Client: My target is the heat shock protein HslJ from Roseateles, or possibly one domain of it: MKSGLPRLLTLLGLLQLAACAQSPGGPGAPAAQPPAPTTQVAADPKLTAQARPWRLVELMGQPVKPDEQGRVPTLIFSADGASVSGFAGCNSFSGQATLGQGPQRLRLGPLAATLRACPDMALEQAYLRMLDQVDGYFADGRQLHLHRARMAPLARFEQSGP

My starting nanobody is: QVQLQESGGGLVAAGGSLRLSCAASGNVNSDYSYGWYRQAPGKERELVASITSTGMMAYADSVKGRFTISRDNAKNTVYLAMASLKPEDTAVYYCAAVRADPEGSYNPRDMKYKYWGQGTQVTVSS

The two are predicted to dock like this:
Amino acid sequence: MKSGLPRLLTLLGLLQLAACAQSPGGPGAPAAQPPAPTTQVAADPKLTAQARPWRLVELMGQPVKPDEQGRVPTLIFSADGASVSGFAGCNSFSGQATLGQGPQRLRLGPLAATLRACPDMALEQAYLRMLDQVDGYFADGRQLHLHRARMAPLARFEQSGP
Amino acid sequence: QVQLQESGGGLVAAGGSLRLSCAASGNVNSDYSYGWYRQAPGKERELVASITSTGMMAYADSVKGRFTISRDNAKNTVYLAMASLKPEDTAVYYCAAVRADPEGSYNPRDMKYKYWGQGTQVTVSS
């Protein structure tokens, strides 16, 4: 007579463990779901610079002088390297940054800027045009150079101080 | 010669959306840059958005985050998607165009637009 064994609590205990495994792991998930999408490539920390601004010091081979308020154009990468923003000389801008296939490849854009008017727009126009041309970079944590193809750097930046 | 025709204006409640279209015809190609201007009664005409031949965009502070300019070069058409509309957006909206040079001067406030449409009325009710 097997009916005298109250071992059903032991079987219920095992069923509860199976039920808990069933809720989180459901059919078709015996392997844990892969980590978050692997399309997020770690950005180069020498480029992103902990989201500190890069200050423009040379554009198309010409030194950049600060304006009356001591400002120069800037470039700021998000920590994940997917976006860019900054000051263009008169207006602010923002947009996408795309790391290309291979080391130190970079595209910037599409960019969107504000529409303020200033007495001299020439530096801003040259800066934004330069950003549209970029396809690569060099960064060592203190300097940033932006390039197009095998040409001399289109722009040089220096890291803002701590 | 380039002709511009705006469409998509009308009456909309505050918080609503509209999409304006600007169809360009004549001697147009992908080398053209476009702007959307607006003029409210008694106000000066103002540039609210522009898009260059290379796709660089600019927006007035008053519309940034609410308006989106775009272009379809296959159709020679420029759009202004307007969201979260306010009574202050009530105006006649004009499309403008100019051919960009290869080295293109970029000046979002003064691109010296050569061609203009007749405008389309946008009215946003309280």
């Amino acid at each position: 007579m097997k009916s005298g064994l109250p071992r059903l609590l032991t079987l219920l205990g095992l069923l509860q463990l199976a039920a808990c495994a069933q809720s989180p792991g459901g059919p078709g998930a015996p392997a844990a779901q892969p980590p978050a999408p692997t399309t997020q490539v770690a950005a180069d920390p020498k480029l992103t610079a902990q989201a500190r601004p890069w200050r423009l010091v040379e554009l198309m081979g010409q030194p950049v002088k600060p304006d009356e308020q001591g400002r120069v154009p800037t470039l700021i990468f998000s920590a994940d390297g997917a976006s860019v923003s900054g000051f263009a000389g008169c207006n602010s801008f923002s947009g996408q940054a795309t790391l290309g296939q291979g080391p130190q490849r970079l595209r910037l854009g599409p960019l969107a800027a504000t529409l303020r008017a200033c007495p001299d727009m020439a530096l801003e126009q040259a800066y934004l045009r330069m950003l549209d041309q970029v396809d690569g970079y060099f960064a060592d944590g203190r300097q940033l150079h932006l390039h197009r193809a095998r040409m001399a750097p289109l722009a040089r930046f220096e890291q803002s101080g701590p | 010669q380039v002709q511009l025709q705006e469409s998509g204006g009308g009456l909309v409640a505050a918080g609503g959306s509209l999409r304006l279209s600007c169809a360009a015809s004549g001697n147009v190609n992908s080398d053209y840059s476009y702007g959307w201007y607006r003029q409210a009664p008694g106000k000066e005409r103002e540039l609210v958005a522009s898009i260059t031949s290379t796709g660089m965009m600019a927006y007035a502070d008053s519309v940034k985050g609410r308006f989106t300019i775009s272009r379809d070069n296959a159709k020679n058409t420029v759009y202004l998607a307007m969201a979260s509309l306010k009574p202050e957006d009530t105006a006649v909206y004009y499309c403008a165009a100019v051919r960009a040079d290869p080295e293109g001067s970029y000046n979002p406030r003064d691109m010296k637009y050569k061609y203009w449409g007749q405008g389309t009325q946008v009215t946003v009710s309280s």

How does it sit?

Consultant: All structures and binding effects here are computed, with no experiment behind them. Numbering runs sequentially along each chain. In the binder's CDR2, M57 and Y59 form backbone hydrogen bonds with target L111, A113 and L115, while M56 rests against target L111 and L128. Binder L47, A58, P108 and R109 gather around target L115, and binder D61 forms a salt bridge with target R116. CDR3 also reaches a target helix at Q125, L128 and R129.

Client: How does G104D/S105P/R109Q change binding?

Consultant: It sharply erodes predicted binding. Originally, the backbone of binder G104 hydrogen-bonds to target R129, S105 grazes target Q125, and R109 bonds to the target's L115 backbone. The variant cannot be placed reliably, and no single mutation can be blamed.

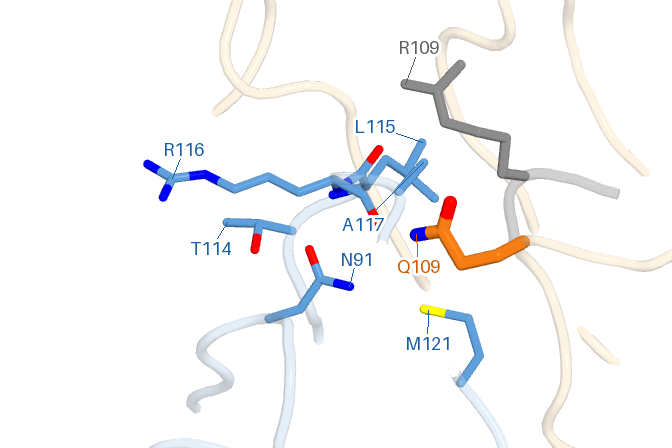
R109Q overlaid on the earlier pose, with the old side chain gray, the new one orange and target residues, including L115 and A117, blue. The close-ups each come from a single predicted structure, whose polar contacts are dashed; the text follows the consensus of the predictions, so the two can differ.

Client: Is Y106R predicted to bind more strongly?

Consultant: No, it appears to bind far more weakly. Binder Y106 lies against target L128, whereas arginine yields no dependable pose. A flexible, charged side chain probably suits that leucine less than a ring does.

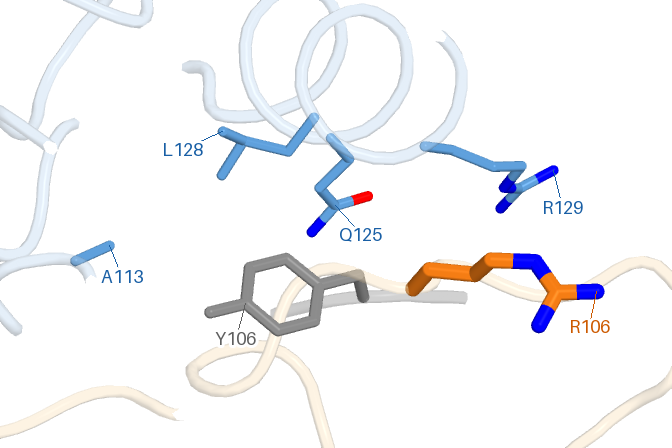
Y106R overlaid on the earlier pose, near target Q125, L128 and R129.

Client: Does R109V raise binding?

Consultant: It doesn't; predicted binding is about flat, so the starting design stays. Valine trades arginine's hydrogen bond to target L115 and contact with A117 for packing against target L115 and M121. Binder E103 also loses its bond to target R129. The new nonpolar contacts may offset these losses.

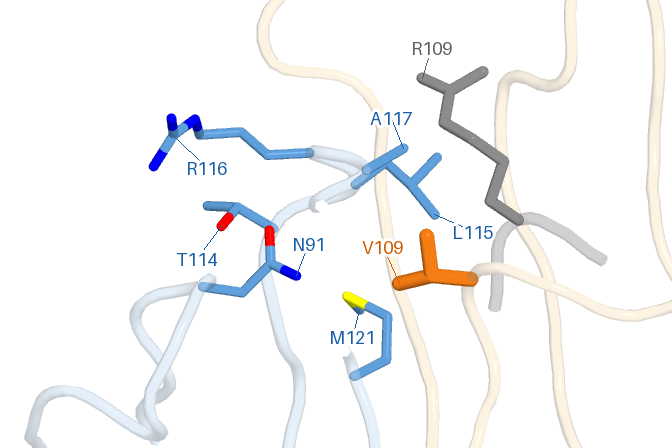
R109V beside target L115, A117 and M121.

Client: Is M56L/E103D/Y106F worth pursuing?

Consultant: Yes, it is predicted to bind better and becomes the best design so far. Binder L56 keeps target L111 but leaves L128. Binder D103 only brushes target R129, where E103 made a backbone hydrogen bond. The ring at binder 106 now meets target R129 and D132 as well as L128, while binder D61 loses its salt bridge. This step cannot show which mutation helps.

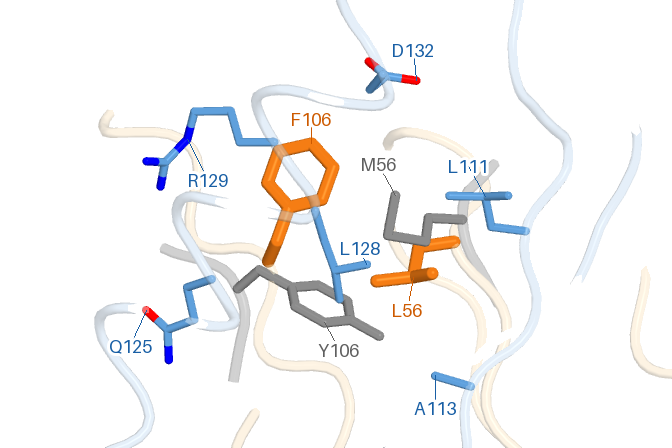
Y106F and M56L with target L111, L128, R129 and D132.

Client: What does S105Y/P108M/R109E do to binding?

Consultant: It is expected to erode it severely. Beforehand, binder S105 has no lasting contact, P108 skims target L115, and R109 lies against target L115 and A117. Afterwards, no credible pose emerges. Reversing a charge or losing proline's rigidity could be responsible, but the effects are inseparable here.

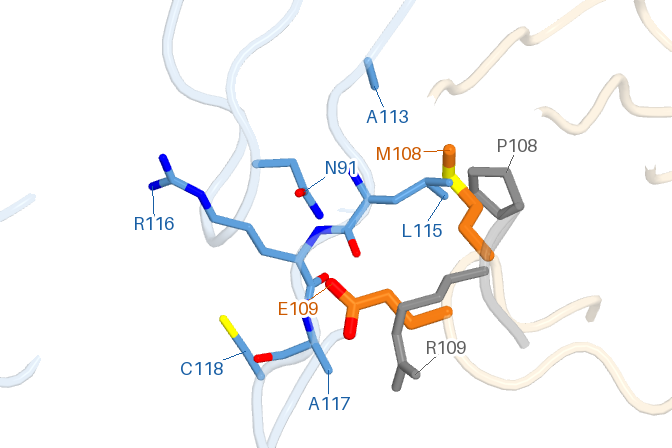
R109E and P108M overlaid on the earlier pose, near target L115, R116 and A117.

Client: Is R109Q alone predicted to bind more strongly?

Consultant: No, it appears to bind more weakly. Glutamine keeps arginine's contacts with target L115 and A117, even adding a hydrogen bond to the L115 backbone, so local contacts don't explain the decline. Farther off, binder F106 loses touch with target D132, which may contribute.

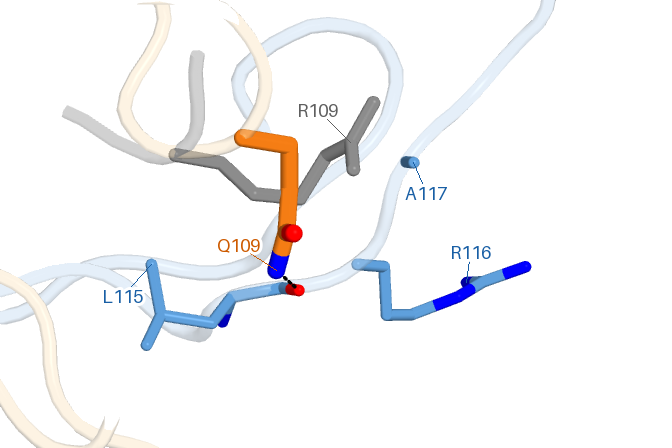
R109Q beside target L115, R116 and A117.

Client: Does F106Y raise binding?

Consultant: It does in the predictions, making M56L/E103D the best design so far. The restored tyrosine keeps phenylalanine's contacts with target L128, R129 and D132, adds Q125, and hydrogen-bonds to D132. Its hydroxyl plausibly gives that carboxylate a partner while the ring covers the helix.

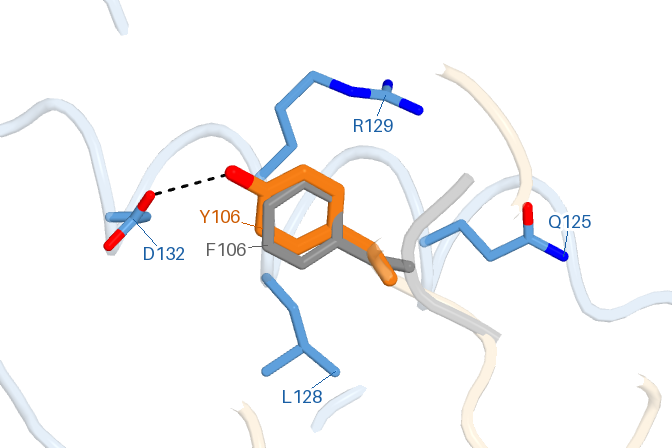
F106Y against target Q125, L128, R129 and D132.

Client: Is R109Q worth pursuing on this background?

Consultant: No, it is predicted to bind much worse. Glutamine keeps the hydrogen bond to target L115 but loses arginine's packing on L115 and A117. The binder repositions, and its Y106 loses packing against target L128 and R129 and the bond to D132. New contacts, including binder G104 with target R129, apparently cannot compensate.

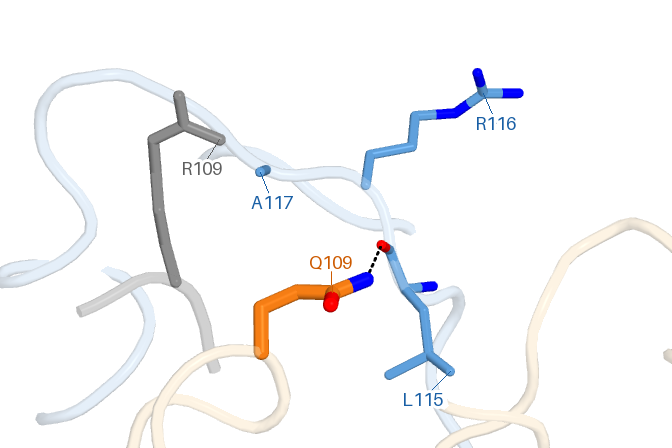
R109Q with target L115, R116 and A117.

Client: How does Y106W change binding?

Consultant: It greatly erodes modelled binding. The binder moves, and of tyrosine's partners on the target helix, tryptophan retains only Q125, although binder G104 gains a bond to target R129. The larger ring probably fits poorly, and it lacks the hydroxyl for target D132.

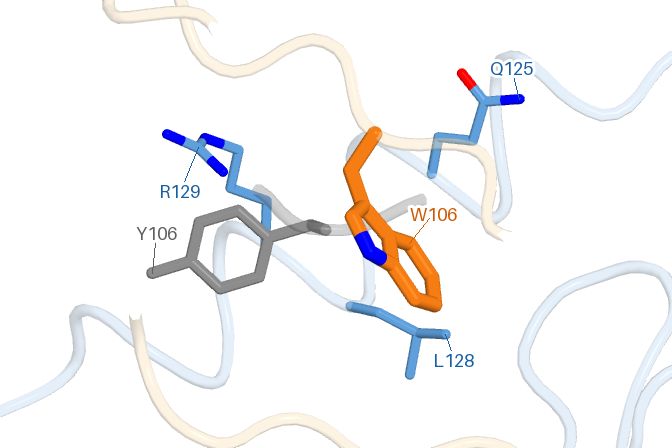
Y106W near target Q125, L128 and R129, with the old binder overlaid on the new pose.

Client: Is D110F predicted to bind more strongly?

Consultant: No, it appears comparable and isn't kept. Neither side chain at binder 110 holds a contact with the target, which may explain the indifference. The pose changes and binder Y59 loses its backbone bond to target L115, at little apparent cost.

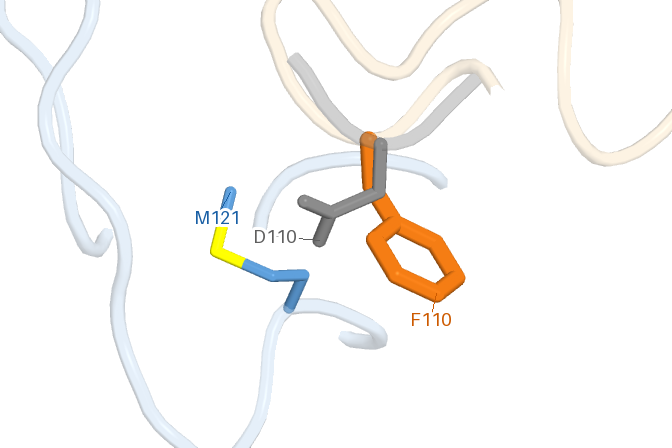
D110F with target M121.

Client: Does D103S raise binding?

Consultant: It doesn't; it lowers predicted binding steeply. Binder D103 only grazes target R129, and serine makes no persistent contact. Yet the binder shifts, its G104 bonds to target R129, and its Y106 parts from target D132. The negative charge may help position the loop near that arginine.

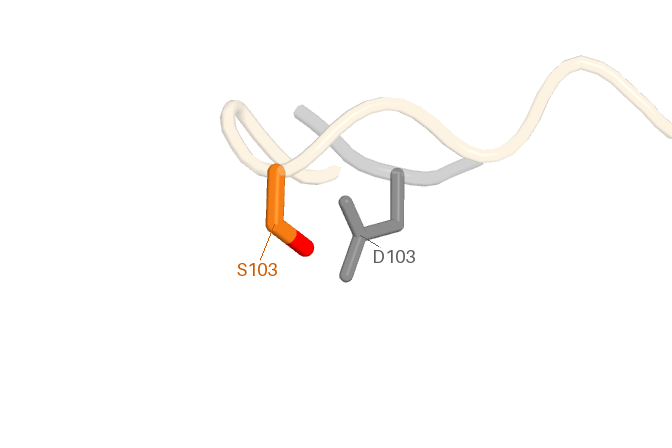
D103S with the old binder overlaid on the new pose and no target residue near enough to draw.

Client: Is R109K worth pursuing?

Consultant: No, it is expected to bind far worse. Arginine bonds to the target's L115 backbone and rests against L115 and A117, while lysine gives no trustworthy pose. Positive charge alone seems insufficient, so side-chain shape and packing may matter more.

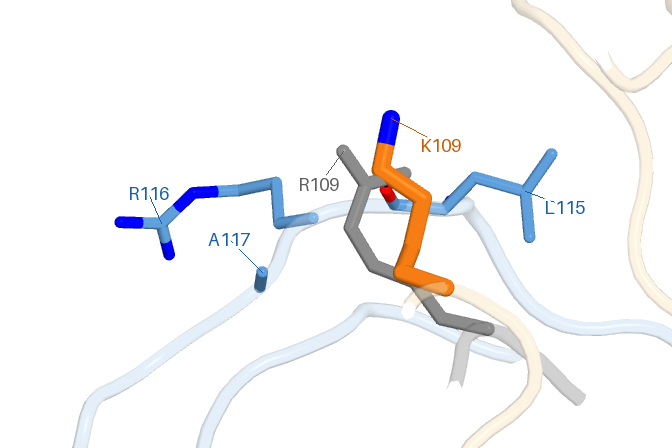
R109K near target L115, R116 and A117.

Client: What does D103N do to binding?

Consultant: It erodes computed binding heavily. Aspartate's light touch on target R129 disappears, though binder S105 gains a hydrogen bond to target Q125. Asparagine is nearly the same size but neutral, which suggests that charge matters here.

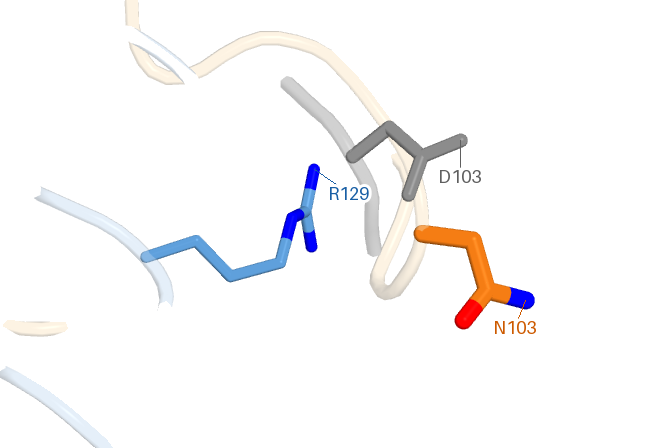
D103N near target R129, with the old binder overlaid on the new pose.

Client: Is D103W predicted to bind more strongly?

Consultant: No, it appears to bind more weakly. A backbone hydrogen bond to target R129 replaces aspartate's glancing contact, but the binder resettles and its Y106 loses target D132. The new bond may soften the loss of charge, since serine and asparagine fare worse.

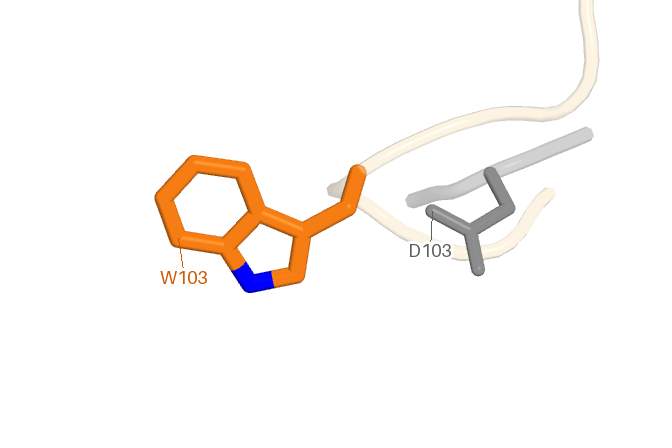
D103W with the old binder overlaid on the new pose and no target residue within drawing range.

Client: Does A58G raise binding?

Consultant: It does, by prediction, and the mutation is kept. Binder A58 presses on target L115, whereas glycine only skims target A113 and L115, and the pose adjusts. Reduced contact doesn't explain a gain, but glycine's small size or flexibility may let neighbouring residues settle better.

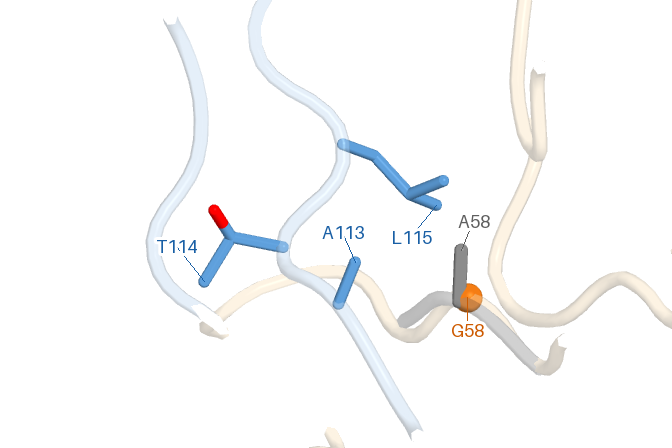
A58G beside target A113, T114 and L115.

Client: Which design is best overall?

Consultant: M56L/A58G/E103D, which has a confidently modelled interface and is predicted to bind far better than the start: QVQLQESGGGLVAAGGSLRLSCAASGNVNSDYSYGWYRQAPGKERELVASITSTGLMGYADSVKGRFTISRDNAKNTVYLAMASLKPEDTAVYYCAAVRADPDGSYNPRDMKYKYWGQGTQVTVSS

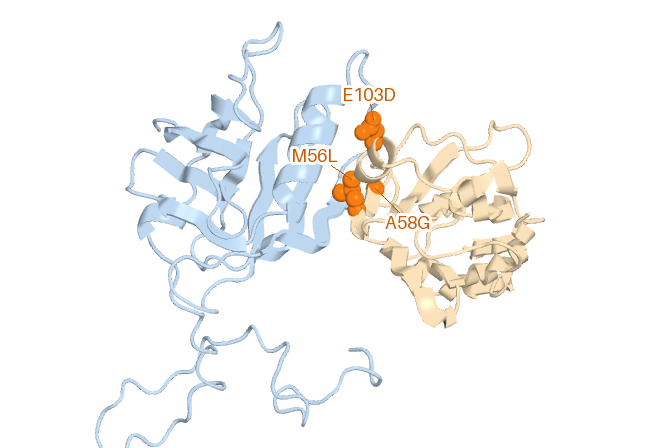
The final complex, with the target pale blue, the binder pale orange and the changes from M56L/A58G/E103D as orange spheres.

Client: What does this target want from a binder?

Consultant: The predictions favor backbone pairing of binder M57 and Y59 with the target strand from L111 to A113, with glycine between them at 58. Binder L56 covers target L111, though its benefit is never isolated.

At the target helix, they favor tyrosine at binder 106, for ring packing and a hydrogen bond to target D132. They also favor aspartate at binder 103, which forms a salt bridge with target R129 in the final design. Binder P102 and N107 add contacts with target R129 and Q125, respectively.

Around target L115, binder L47, P108 and R109 supply the packing, and R109 adds a hydrogen bond. Valine is tolerated at 109 in the starting design, but brings no gain.

On the binder, the predictions argue against glutamine or lysine at 109, arginine or tryptophan at 106, and neutral replacements at 103. Even conservative swaps such as R109K and D103N carry large predicted costs.